This site on 50S ribosomal protein L24 from Sulfolobales poses a problem of competing with water. Its strands and loops are crowded with arginines and lysines, long, mobile and well solvated, with a few acidic and hydrophobic side chains scattered among them. All structures and binding effects here, however plausible, are computed rather than measured.

The target sequence: MDKVKVVARLSNDLIKEYNIKRITVRKDDTVRVIRGDNFGFEGKVTQVYHDTGRIAIEGLTRKKSDGTPIYIRVHASKVEITKLNTNDPRRREIINRISSSKKGGSKER

The starting 70-residue minibinder: PDFEFEDEEDYKIYQEVFRVLRRRHPEIVRAALKELGLPEKSEYPESELGRLMNAVFEGLDKADEEEEEQ

Predicted complex (target, then binder):
């Protein structure tokens, strides 16, 4: 299946910590909306829509005409990652690989 | 401006994102091009691409809303 890249910038604090400017968004990452109608909302990513390049954020919903709550789908360009989900060892390997390719010295303090 | 690119790498990412969206959702992309008065091209400069991505995502939002309204 042809996938749309779902890439978001990291917060300034995370860029300094990991020396990574942007990364593919994963479920359970914490993001903050930095542009658009939902500016300022922060929450955990509950779903990633690889067909459109969008994400759903926990607690960020709207109501259908029948009152059913549904997730507002936010495209990744309008958010920044404020906390990376590192519970998955495969994600940790990816993060380490990206961070190491930028000369992991930024992490050595 | 709703859609700003931080650097050239960001712009290249969204050029590729647009290419994939054009293939997967050709009707939405075609409508966005028509709305902005832009011809079909292999590549769009930053100012055009930013507006185009915004229009495409708005079109995706409308399509989702119309299905959910049923």
């Amino acid at each position: 299946m042809d996938k749309v890249k779902v890439v978001a910038r990291l917060s300034n604090d995370l860029i300094k910590e990991y020396n990574i400017k942007r990364i593919t968004v994963r479920k359970d990452d914490t993001v903050r909306v930095i542009r658009g109608d939902n500016f300022g909302f922060e929450g955990k990513v509950t779903q990633v829509y690889h067909d459109t390049g969008r994400i759903a954020i926990e607690g960020l919903t709207r109501k259908k005409s029948d009152g059913t709550p549904i997730y507002i789908r936010v495209h990744a360009s309008k958010v920044e990652i404020t906390k990376l989900n590192t519970n998955d060892p495969r994600r940790r390997e990816i993060i380490n690989r990206i961070s190491s390719s930028k000369k992991g010295g930024s992490k050595e303090r | 401006p709703d859609f700003e690119f931080e650097d050239e790498e960001d712009y290249k990412i969204y050029q590729e994102v647009f290419r994939v969206l054009r293939r997967r959702h050709p009707e939405i992309v075609r409508a966005a091009l028509k709305e902005l008065g832009l011809p079909e091209k292999s590549e769009y400069p930053e100012s055009e691409l930013g507006r185009l991505m915004n229009a495409v995502f708005e079109g995706l939002d409308k399509a989702d809303e119309e299905e959910e309204e049923q």

The binder lays helix 1 along the target's N-terminal segment, while helix 3 runs past target Thr52, Arg54, Arg62 and His75. Each round makes swaps in the best design so far, the parent sequence.

Round 1 tries V20I/D64E on the target: a large predicted impairment. In the parent sequence, Val20 of helix 1 rests against target Asp2 and Val4, and Asp64 of helix 3 pairs with target Arg54 and Arg73. Each swap adds just one carbon, so spacing may be tight at one of these spots, but the variant cannot be placed reliably.

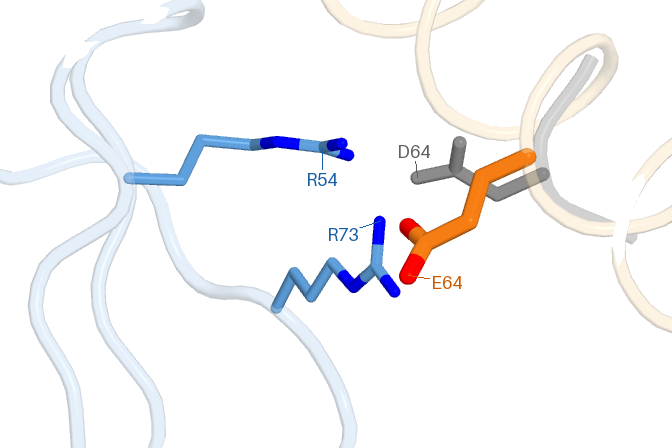
D64E overlaid on the parent's pose beside target Arg54 and Arg73, with the old side chain gray, the new one orange and target residues blue. Here and below, any dashes link polar atoms that lie close in one sampled model; only those that persist from model to model count as bonds in the text.

When V17Q/E65R is introduced into the parent sequence, predicted binding is essentially unchanged. Binder Gln17 keeps the valine's contact with target Val4 and adds a hydrogen bond to the Lys5 backbone. Binder Arg65 lies against the like-charged target Arg62, which the glutamate only grazed. A gain and a cost may cancel, and neither swap is kept.

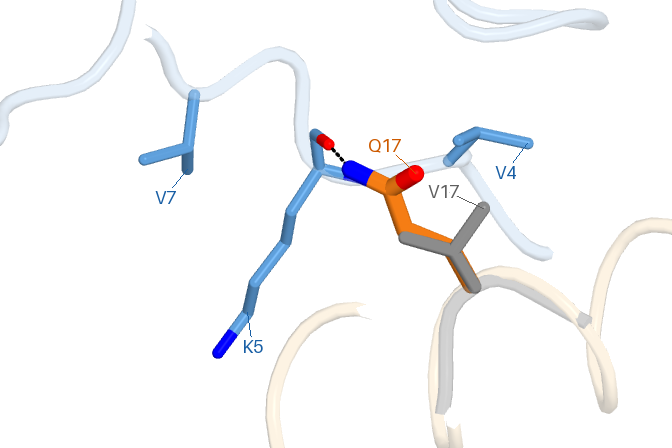
V17Q with target Val4, Lys5 and Val7.

Applied to the parent sequence, F57S/D64W strongly disfavors modelled binding. Helix 3 gives up both the ring that lay on target His75 and the carboxylate that bridged Arg54 and Arg73. No dependable binding mode emerges, though a bulky, neutral indole seems a poor substitute between two arginines.

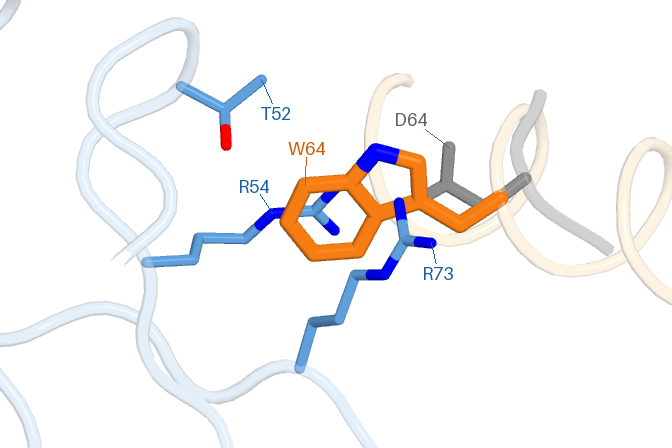
D64W overlaid on the parent's pose, with target Thr52, Arg54 and Arg73.

Swap in E4T/E68R and the design is expected to bind far more weakly, with no settled position on the target. Binder Glu4 only brushed target Arg35, but Glu68, at the end of helix 3, formed a salt bridge with target Arg62 and touched Lys64 and Ile70. Reversing its charge there plausibly turns attraction into repulsion.

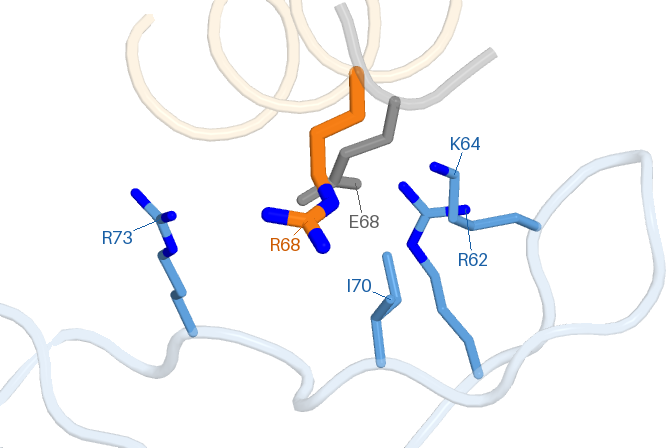
E68R among target Arg62, Lys64, Ile70 and Arg73.

E9Q/E68Y on the target: a severe impairment in the prediction. The swaps neutralize the binder's partners for target Arg22 and Arg62, respectively. Lost charge or the tyrosine's bulk could be responsible, but the complex is too uncertain to say.

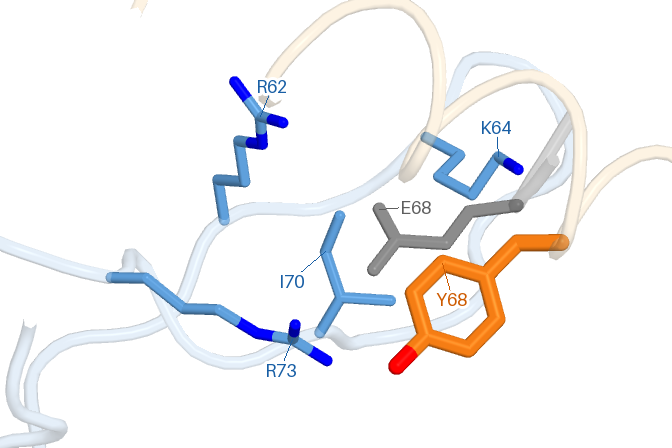
E68Y among target Arg62, Lys64, Ile70 and Arg73.

With F3I/Y14A in the parent sequence, computed binding is weakened. Phe3, in the binder's opening loop, and Tyr14, in helix 1, both leaned on target Ser77. Removing the two rings probably thins that contact surface, although the new arrangement is unresolved.

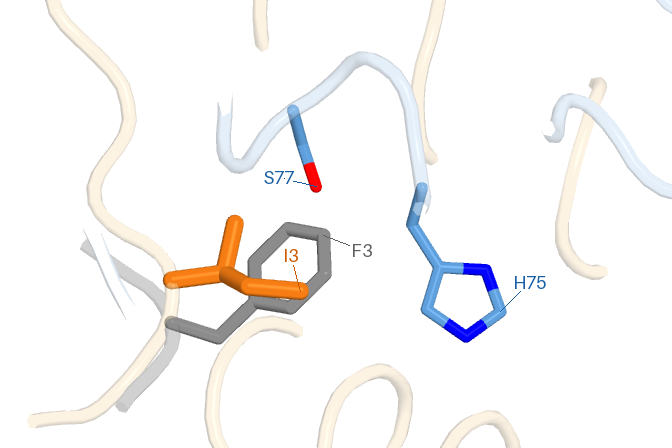
F3I near target His75 and Ser77.

In round 7, D7F/R23P is predicted to disfavor binding heavily. Binder Asp7 paired with target Lys21 and Arg22, and binder Arg23 with target Asp2. Neither replacement can make those salt bridges, and proline, lacking a backbone NH, may also distort helix 1. The variant finds no convincing fit.

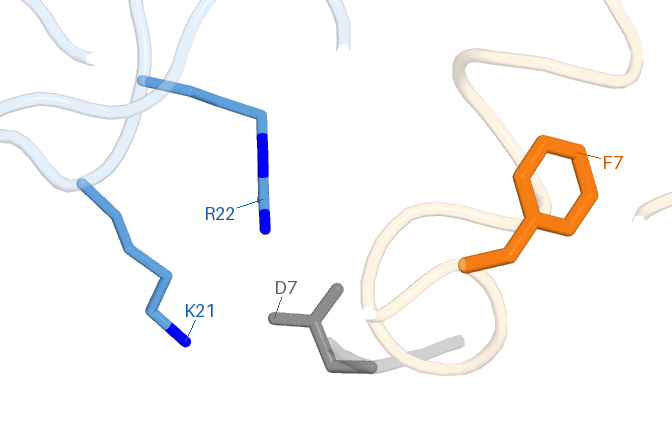
D7F overlaid on the parent's pose, with target Lys21 and Arg22.

Swap in E9A/E68D and the design is expected to bind much like the parent sequence. Binder Ala9 loses the salt bridge to target Arg22. The shorter Asp68 lets go of target Ile70 and a hydrogen bond to Lys64 but still pairs with Arg62, while binder Glu69 gains a backbone hydrogen bond with target Ser65. This suggests that round 5 suffered mainly at position 68. The swaps are not carried forward.

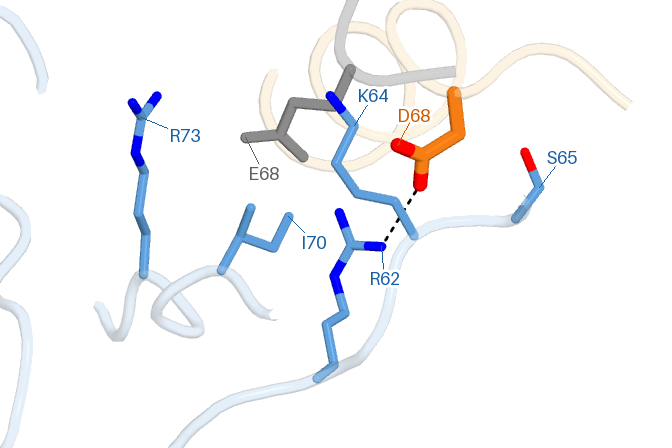
E68D with target Arg62, Lys64, Ser65 and Ile70.

H25M/L60Q on the target: a large computed impairment, with no trustworthy geometry. His25, just past helix 1, hydrogen-bonded to the backbone of target Asp51, and Leu60 of helix 3 covered target Thr52. Methionine cannot donate that bond and glutamine makes a hydrophobic contact polar, so either might loosen the hold on this target loop.

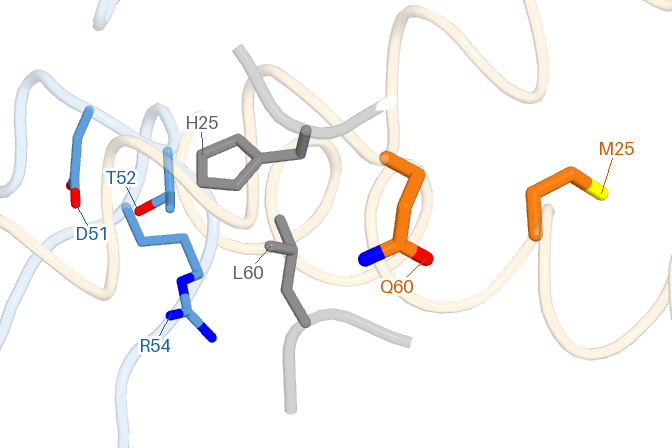
L60Q and H25M overlaid on the parent's pose, with target Asp51, Thr52 and Arg54.

When R24N/F57E is introduced, predicted binding is greatly improved. Asn24, at the end of helix 1, keeps the arginine's hydrogen bonds to the backbones of target Asp2 and Asp51 and its contact with Met1, though it no longer lies against Asp51. Binder Glu57 stays on target His75 and adds a backbone hydrogen bond with it, plus a hydrogen bond to Ser77. Binder His25 loses its bond to target Asp51. The new bonds and a more negative binder plausibly suit this basic surface, but the two swaps cannot be credited separately. This variant becomes the parent sequence.

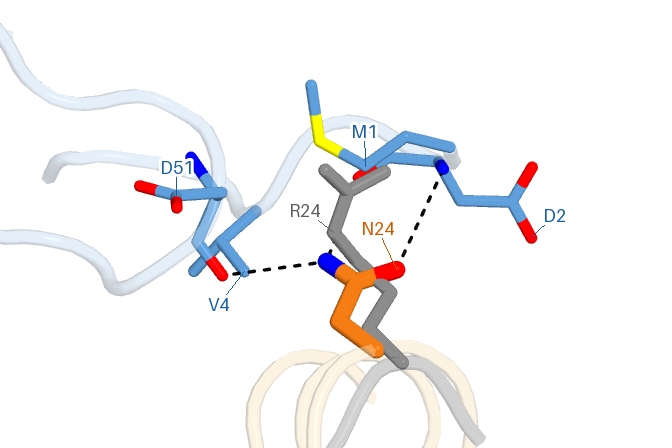
R24N with target Met1, Asp2, Val4 and Asp51.

Applied to this new parent sequence, H25F/D61E disfavors modelled binding. Binder Phe25 keeps the histidine's contact with target Thr52 and also reaches Met1. But where Asp61 of helix 3 hydrogen-bonded to target His75, Glu61 merely skims Arg54. That loss may outweigh the extra packing.

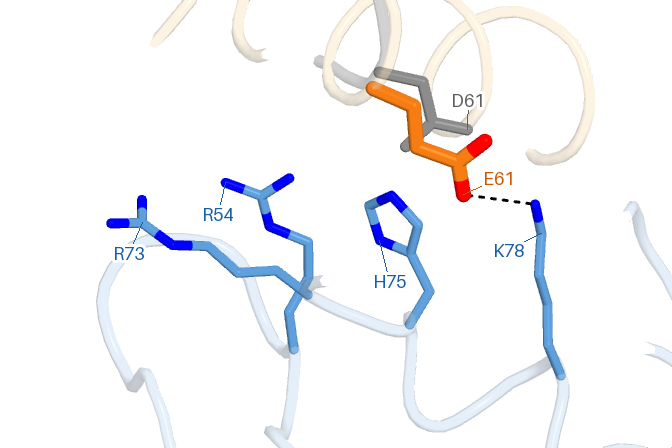
D61E with target Arg54, Arg73, His75 and Lys78.

Swap in H25Y/E65R and the design ends up a stronger predicted binder. Where His25 touched target Thr52, Tyr25 spreads across Met1, Asp51 and Thr52 and hydrogen-bonds to Asp51. Binder Arg65 again sits near target Arg62, an unpromising pairing of charges, so the tyrosine is the likelier contributor, though it is never tested alone. Both swaps join the parent sequence.

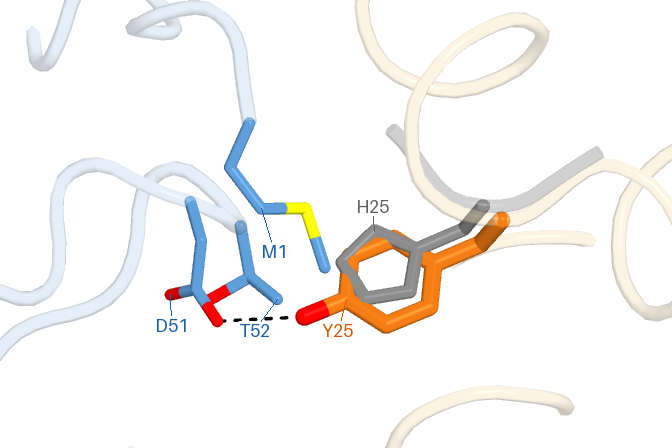
H25Y with target Met1, Asp51 and Thr52.

N24R/E57F on the target: a large predicted impairment. With these starting residues restored, binder Phe57 still touches target His75, but the hydrogen bonds to His75 and Ser77 are gone. Binder Arg24 loses target Met1 and the bond to the Asp51 backbone. Its neighbours slip too, Leu21 off target Thr52 and Tyr25 out of its packing with Met1 and Asp51, as though the arginine crowds them. Binder Asp64 gains contact with target Arg73, apparently too little to compensate.

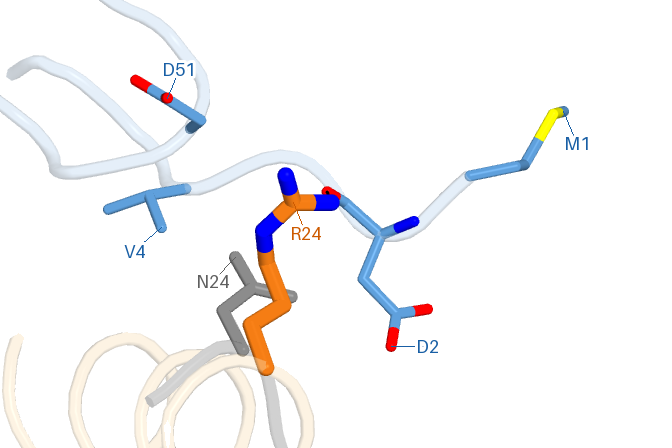
N24R with target Met1, Asp2, Val4 and Asp51.

Once F3V/N24G enters the parent sequence, computed binding is weakened. Binder Val3 scarcely reaches target Ser77, where the phenylalanine rested. Gly24 keeps none of the asparagine's contacts, and binder Tyr25 no longer sits against target Asp51. Simply being smaller than arginine seems insufficient at position 24.

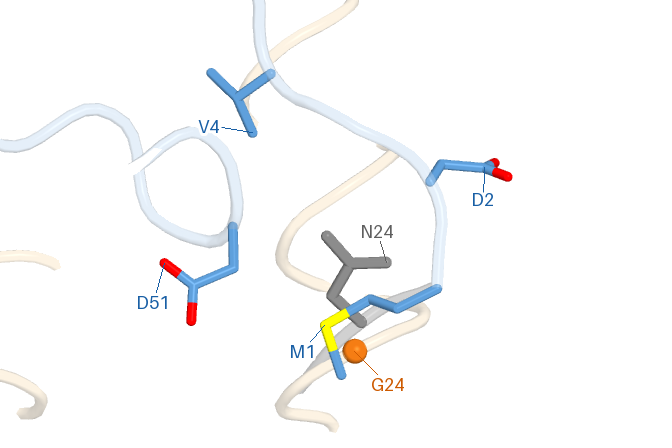
N24G with target Met1, Asp2, Val4 and Asp51.

Applied to the parent sequence, D7S/E69K sharply disfavors predicted binding. Binder Ser7 abandons the salt bridges to target Lys21 and Arg22, while position 69 makes no lasting contact before or after. Farther off, binder Tyr25 loses target Met1, and binder Asp61 loses a salt bridge to target Arg54. Both swaps make the binder less negative, which may compound the local loss.

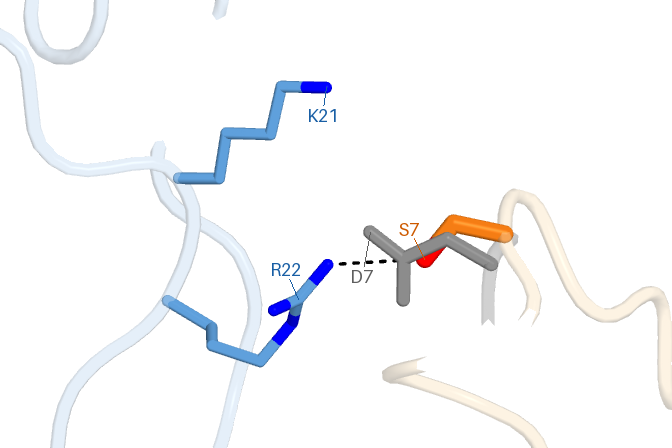
D7S with target Lys21 and Arg22.

Swap in F3D/K12D and the design is modelled as a far weaker binder. Binder Asp3 leaves target Ser77 and only brushes Thr24, and position 12 of helix 1 stays off the interface with either side chain. The contacts hardly explain so large a drop. Repulsion within the binder's already acidic N-terminal region may contribute.

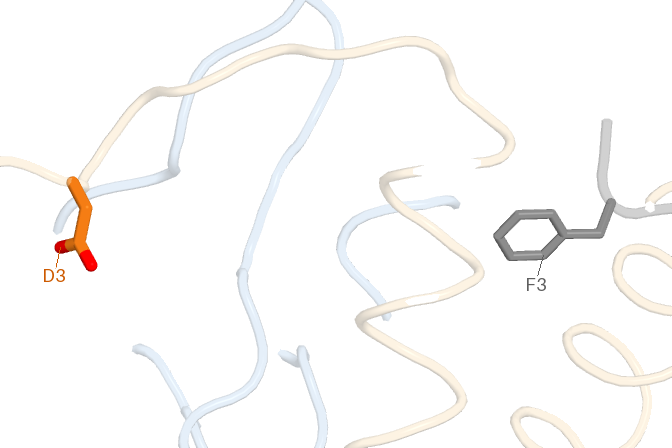
F3D, with the old binder overlaid on the new pose.

The best design carries R24N/H25Y/F57E/E65R, has a confidently modelled interface, and is predicted to bind far better than the start.

Its sequence: PDFEFEDEEDYKIYQEVFRVLRRNYPEIVRAALKELGLPEKSEYPESELGRLMNAVEEGLDKADREEEEQ

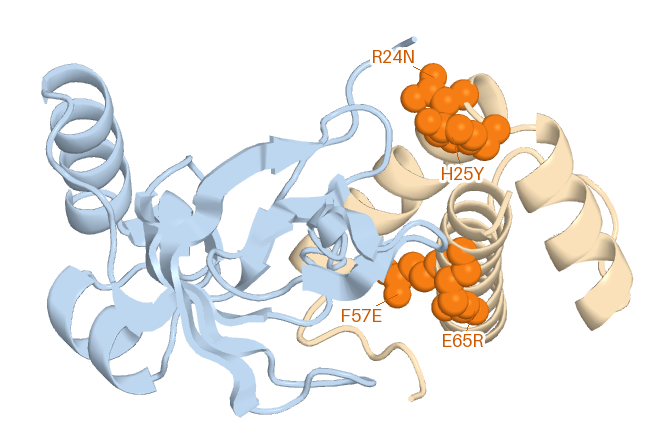
The whole final complex, with the target pale blue, the binder pale orange and side chains that differ from the start as orange spheres.

The predictions favor a binder whose carboxylates meet specific partners. Binder Glu6, Asp7 and Asp10 gather at the patch formed by target Arg9, Lys21 and Arg22, where binder Glu9 appears dispensable. On helix 3, Asp61 and Asp64 serve the target's Arg54 and Arg73 patch, and Glu57 hydrogen-bonds at target His75 and Ser77. Either acid seems to do at binder position 68, opposite target Arg62.

Around the target's N-terminus and its Asp51 loop, the favored binder has hydrophobic side chains at 20, 21 and 60, valine or glutamine at 17, and Arg23 facing target Asp2. It also has a compact hydrogen-bonding amide at 24 and a tyrosine at 25 that both packs and bonds. Aromatic rings at binder positions 3 and 14 cover target Ser77.

Because the swaps come in pairs, the cautions are inferences. The predictions argue against removing the acids at 7, 64 or 68, lengthening the aspartates at 61 or 64, trimming those rings, or putting proline in helix 1. Even on so basic a target, they give no support to adding negative charge where it has no partner.